Researcher: The target is Immunity protein 8 of a polymorphic toxin system, from Commensalibacter communis.

Target sequence: MFITGHNFTIEIYKNLLLSEQDDIEFYLHYKGKVYFGWAFTIKAIYSIMEKDKHTGESANGNFFWATDMIIVREMNEKILLETINHIINKEPELIDHMFSIIK

Starting minibinder: PTFDELERQLRAALARDPDAADALARFARRVRDGEIPDESLKDELDDFRRRVRRRYGADREANAVLREFIRAVAEREGRPDLAALANFPD

Predicted complex (target, then binder):
Amino acid sequence: MFITGHNFTIEIYKNLLLSEQDDIEFYLHYKGKVYFGWAFTIKAIYSIMEKDKHTGESANGNFFWATDMIIVREMNEKILLETINHIINKEPELIDHMFSIIK
Amino acid sequence: PTFDELERQLRAALARDPDAADALARFARRVRDGEIPDESLKDELDDFRRRVRRRYGADREANAVLREFIRAVAEREGRPDLAALANFPD
């Protein structure tokens, strides 16, 4: 699945979203590079921390971390597009700090 | 490589994150013991895959072994539909 901005494209592999989830991995195509990112909602993070509490992982769910992370208010195409568009237009230098180049 | 060999390789690739290695050990044991219902297996494998991916992100070596492990689970379980979970880029 592709979400197209003015000077970037967000790619999401829908077959990797096999259950209802409030977090997604995505691939940002920008200036001839491909970046890996992971978008979360607070609800998704809370659910992960609650699961870790039951398994004992992450100090019994006392913390959460992920690579290449952004947190969005809601998980939908509009908000993801608006988020990336804002960063690229207002603070483009952050892209290299927020997300890993994979290509 | 066999399922057991790929679990060992993946555990080594995850050694920097003991929580991920423990999650692997728990998941692999449940696969061996047949404890995961057929209707839940895809979701549980995806949950494990996402747990590793959230911590290892663009780590090419970890991702390569993770893909092979997912394919080995698919083969072991006679579930070719699970192999789609390995179709993520580096």

All structures and binding effects discussed here are inferred by computation, not measured.

What does D46K do in the binder's third helix?

Modeller: It is predicted to be harmful, so the starting design remains the baseline. D46 only grazes target L16 and L18, and lysine finds no lasting partner. Elsewhere, binder R51 loses its salt bridge to target D52, and binder R55 its hydrogen bond to target S58. Extra positive charge may unsettle this arginine-rich helix.

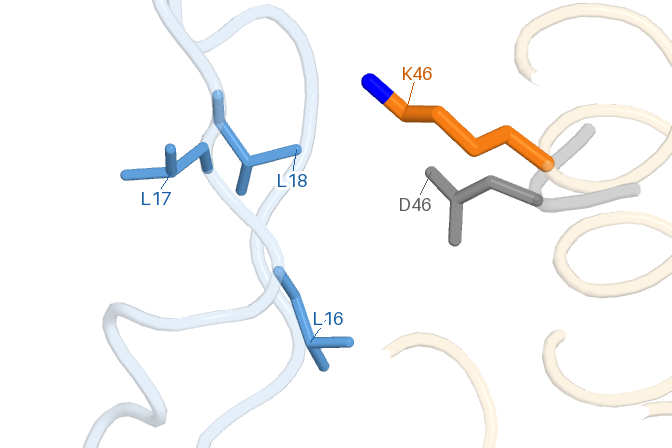
D46K is shown with target L16, L17 and L18, with the old side chain gray, the new one orange and target residues blue. In every panel, a dashed line is a polar contact in that particular model; the description keeps to bonds found in a majority of the models.

Researcher: What about A84E, in helix 5?

Modeller: This design is predicted to bind more tightly and becomes the baseline. Alanine sits at the fringe of target N15 and L16, whereas E84 hydrogen-bonds to N15 through its backbone. Binder D46 also settles against target L18, although binder R51 loses its bridge to target D52. Since the new bond uses the backbone, the benefit may come from positioning more than charge.

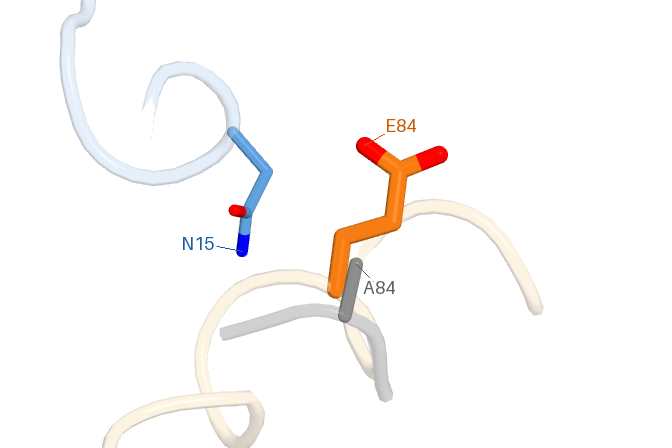
A84E is shown beside target N15.

Researcher: And E84M at that same position?

Modeller: The modelled interaction is about the same, so E84 stays. Methionine gives up the bond to target N15 and rests against target L16 and L18, while binder R49 leaves L16. The new hydrophobic contact may roughly offset those losses.

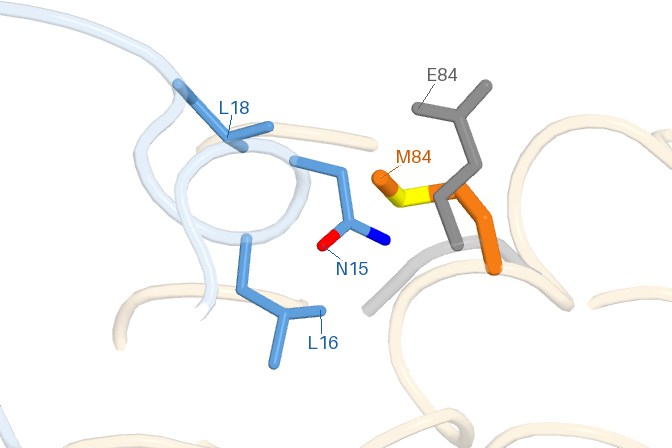
E84M appears with target N15, L16 and L18.

Researcher: How does D19M/R55Y fare, in helices 2 and 3?

Modeller: The modelled interaction gets much weaker. Binder D19 lies against target E57 and hydrogen-bonds to the backbone of S58, while methionine simply touches S58 and F63. At binder position 55, tyrosine keeps contact with target W65 and adds A66, but lacks arginine's hydrogen bond to S58. Packing seems a poor substitute for these polar bonds, though neither mutation can be blamed alone.

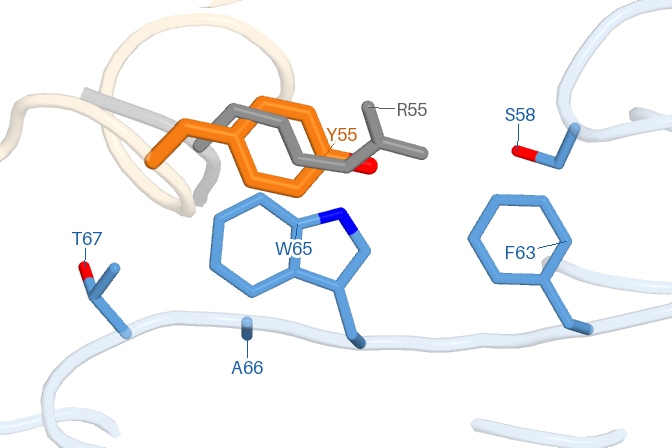
R55Y is drawn with target S58, F63, W65, A66 and T67.

Researcher: What happens with D19Y/D47G?

Modeller: It is expected to hurt a great deal. Tyrosine lies against target S58, A59 and F63 without aspartate's hydrogen bond. Glycine removes the salt bridge from binder D47 to target K51, and its flexibility could also loosen helix 3. Either mutation, or both, could be responsible.

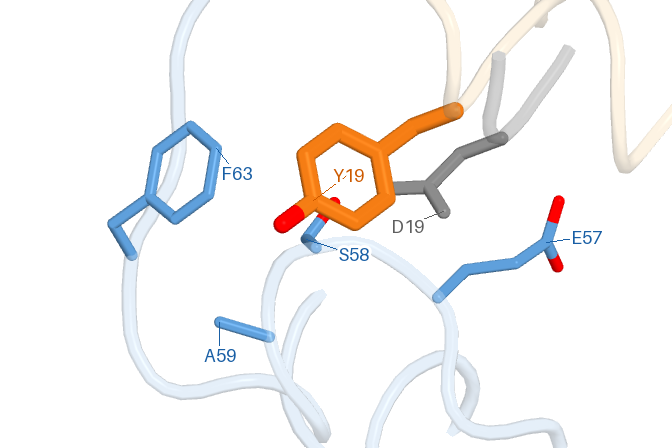
D19Y is shown with target E57, S58, A59 and F63.

Researcher: And R50I alone, in helix 3?

Modeller: That design is predicted to bind far more weakly. R50 forms a salt bridge with target D23, hydrogen-bonds to Q21 and the D23 backbone, and leans on W38. Isoleucine keeps only the W38 contact, and binder D47 also loses its bridge to target K51. The site appears to need a long side chain with a charged, hydrogen-bonding tip.

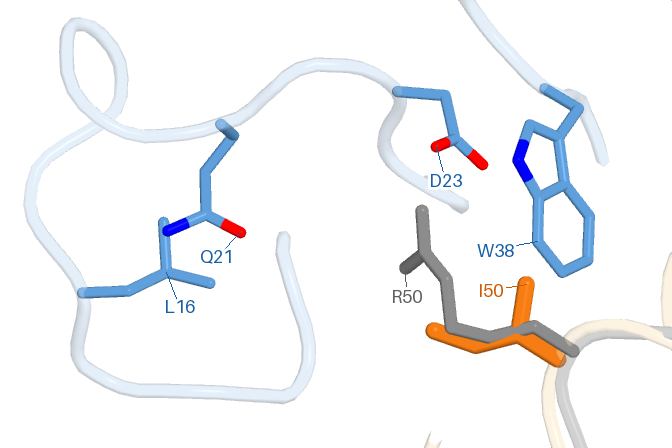
R50I appears with target L16, Q21, D23 and W38.

Researcher: What does N87R/P89V do in the binder's tail?

Modeller: It is inferior to the baseline by the score. N87 hardly reaches the target, and arginine adds packing and a hydrogen bond with target Y13. However, valine loses the contact that proline's ring makes with target Y13 and Y27, and binder D46 and R49 leave target L18 and L16. Those losses may outweigh the gain.

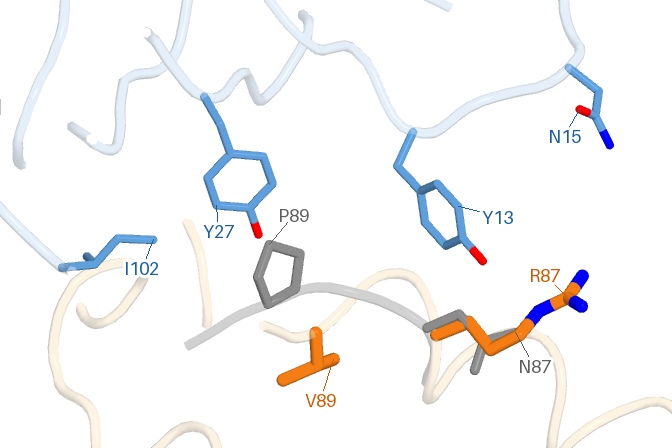
N87R/P89V is drawn with target Y13, N15, Y27 and I102.

Researcher: What if the pairing is D47R/N87R?

Modeller: The modelled interaction gets weaker here too. Binder R47 still touches target K51, but a salt bridge has become a meeting of like charges. Binder R87 only brushes target Y13 this time, and binder R50 loses its hydrogen bond to target Q21. The charge reversal is a plausible cause, though it is not isolated.

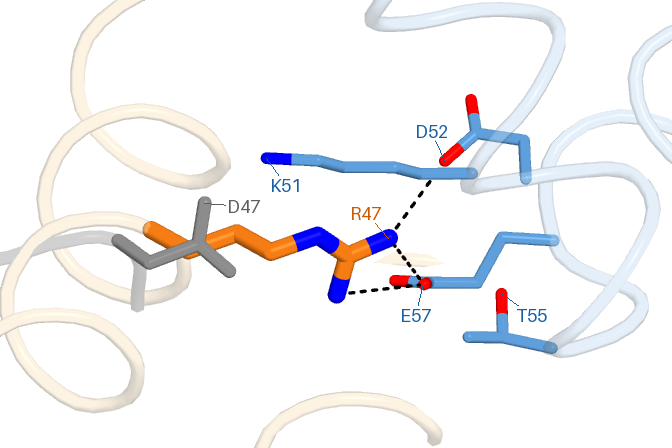
D47R is shown with target K51, D52, T55 and E57.

Researcher: How about R54M/F88Q, in helix 3 and the tail?

Modeller: The pair is predicted to be harmful. Methionine preserves arginine's contacts with target W38, F40 and I48, and its backbone bonds to T67. Glutamine touches target Y13 and hydrogen-bonds to Y27, where phenylalanine makes little contact. These local contacts don't explain the result, though binder D46, R49 and R50 lose interactions with target L18, L16 and Q21, respectively.

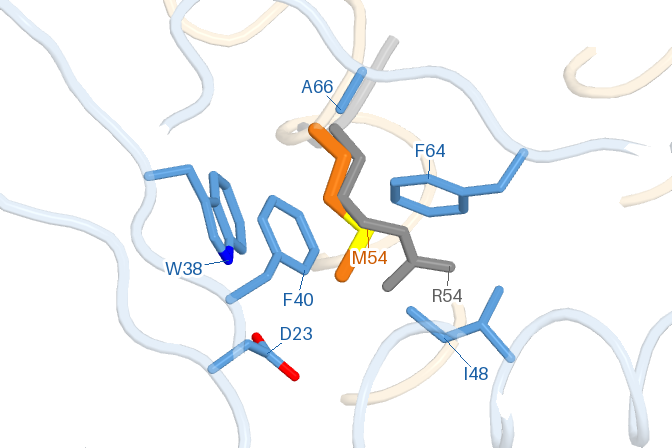
R54M appears with target D23, W38, F40, I48, F64 and A66.

Researcher: What comes of D19Y/R49M?

Modeller: Binding is predicted to be much weaker. Tyrosine again lacks the hydrogen bond to the target's S58 backbone. In helix 3, R49 pairs with target E25 and rests on L16, while methionine holds neither. Binder R50 and R53 also slip off target W38 and F36, respectively. Both mutations remove polar bonds, so their shares are unclear.

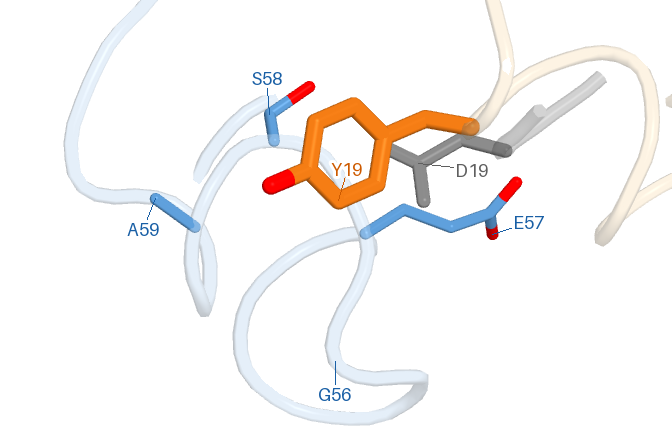
D19Y is drawn with target G56, E57, S58 and A59.

Researcher: And D17S/P18D, where a loop enters helix 2?

Modeller: The modelled interaction gets stronger, and both mutations join A84E in the baseline. Neither position has a stable target contact before or after. Elsewhere, binder R51 regains its bridge to target D52, and the backbone of binder N87 bonds to target N15. Binder R54 adds contact with target A66 but loses a backbone hydrogen bond to T67. Serine and aspartate often suit the start of a helix, so the benefit may be indirect.

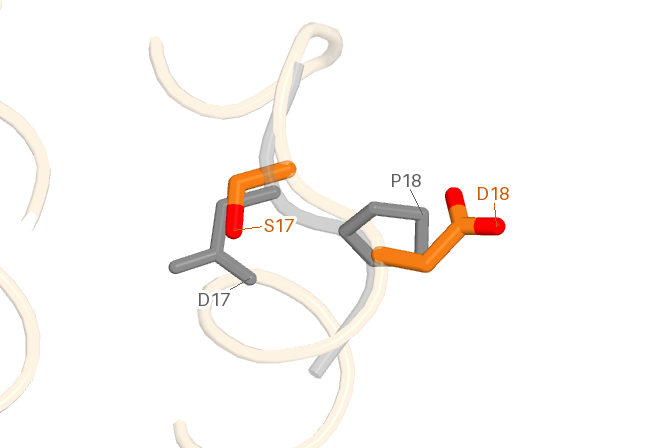
D17S/P18D is shown with no target residue near enough to draw.

Researcher: What does R49W/P89Y do to this baseline?

Modeller: It is expected to hurt badly. Tryptophan touches target E25 but cannot replace arginine's salt bridge, and the L16 contact goes. Tyrosine keeps proline's packing and backbone bond with target Y27 but loses Y13. Binder E84 also loses its bond to target N15. Lost charge pairing and added bulk may both contribute.

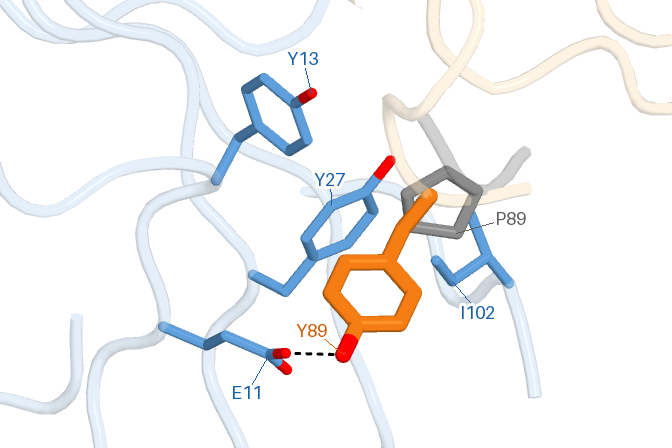
P89Y appears with target E11, Y13, Y27 and I102.

Researcher: What about R54K?

Modeller: It is predicted to bind far more weakly, despite keeping the charge. Arginine lies among target W38, F40, I48, F64 and A66. Lysine loses F40 and I48, instead touching W65 and bonding to its backbone. This suggests that arginine's reach and flat tip matter in this largely hydrophobic pocket.

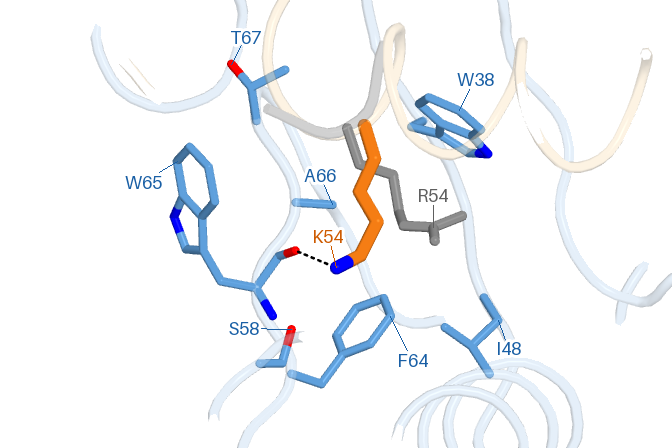
R54K is drawn with target W38, I48, S58, F64, W65, A66 and T67.

Researcher: How does R50Y/E84G turn out?

Modeller: It is far inferior by the score. The binder cannot be placed reliably on the target, so its new contacts are unknown. Tyrosine cannot make R50's salt bridge to target D23, and glycine may loosen helix 5 where E84 bonds to target N15, but these explanations are tentative.

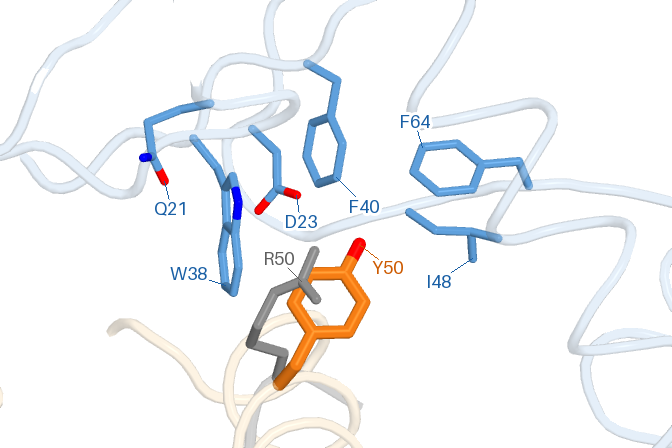
R50Y is shown with target Q21, D23, W38, F40, I48 and F64.

Researcher: And R60K, in helix 4?

Modeller: It is predicted to be harmless but no help, so R60 stays. Arginine hydrogen-bonds to the backbone of target I102, which lysine only skims. That bond apparently contributes little.

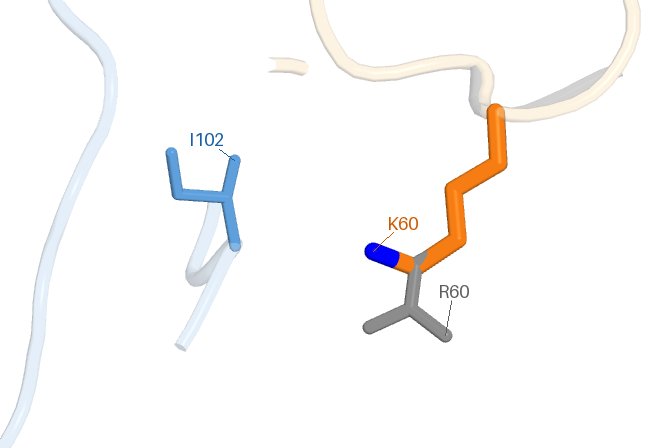
R60K appears beside target I102.

Researcher: What does F48L do in helix 3?

Modeller: Predicted binding is essentially unchanged, and the baseline keeps F48. Neither side chain has a persistent target contact, and leucine presumably serves the same hydrophobic role within the binder.

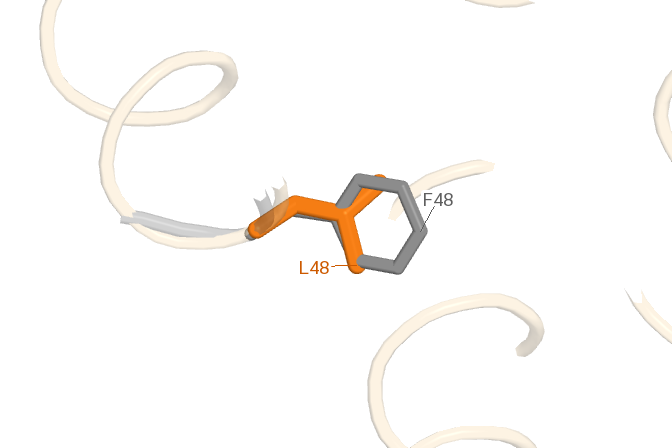
F48L is shown with no target residue close enough to include.

Researcher: And R54I?

Modeller: The modelled interaction gets much weaker, so R54 stays. Isoleucine keeps target W38, F40 and A66 and backbone bonding to T67, but loses I48 and F64. Its short, branched side chain probably fills the pocket poorly. Lysine also misses I48, while methionine reaches it and costs less, albeit alongside another mutation and on an earlier baseline.

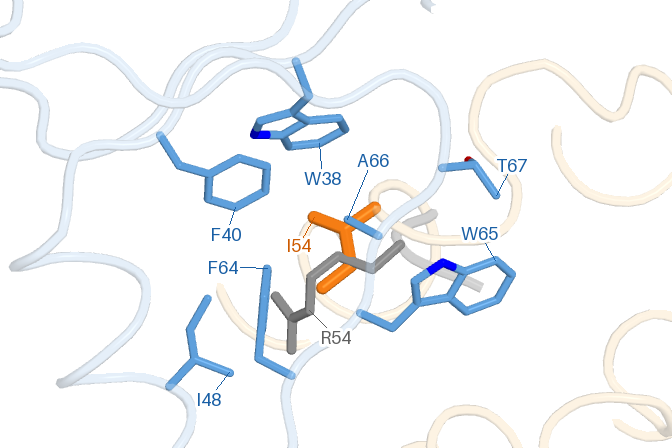
R54I is drawn with target W38, F40, I48, F64, W65, A66 and T67.

Researcher: Which design is best overall?

Modeller: The one carrying D17S/P18D/A84E, which is predicted to bind far more tightly than the start, with a confidently modelled interface.

Final sequence: PTFDELERQLRAALARSDDAADALARFARRVRDGEIPDESLKDELDDFRRRVRRRYGADREANAVLREFIRAVAEREGRPDLAELANFPD

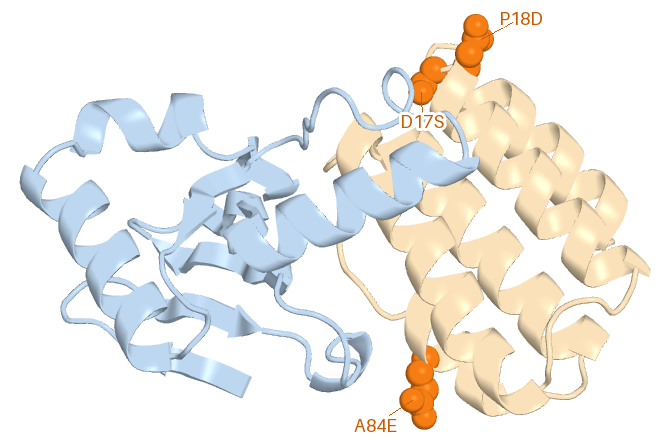
The final complex has the target in pale blue and the binder in pale orange, with side chains that differ from the start as orange spheres.

Researcher: What does this target want from a binder?

Modeller: The predictions favor an arginine-rich helix 3 that combines charge pairing with packing against aromatic residues. The clearest cases are binder R50, which meets target D23 and W38, and binder R54, which fills the pocket of target W38, F40, I48 and F64. Binder R51 pairs with target D52 and E57, and binder R53 with target E25, though neither is mutated here.

Paired mutations suggest, less directly, keeping binder R49 opposite target E25, binder D47 opposite target K51, and binder D19 and R55 hydrogen-bonded to target S58. The same goes for binder P89 against target Y13 and Y27.

The predicted gains come from small or acidic polar residues at the margins, at the start of helix 2 and at binder position 84, where methionine does about as well. Binder positions 48 and 60 tolerate conservative swaps. The predictions disfavor shortening R50 or R54, putting positive charge at binder positions 46 or 47, and trading the central salt bridges and hydrogen bonds for hydrophobic bulk.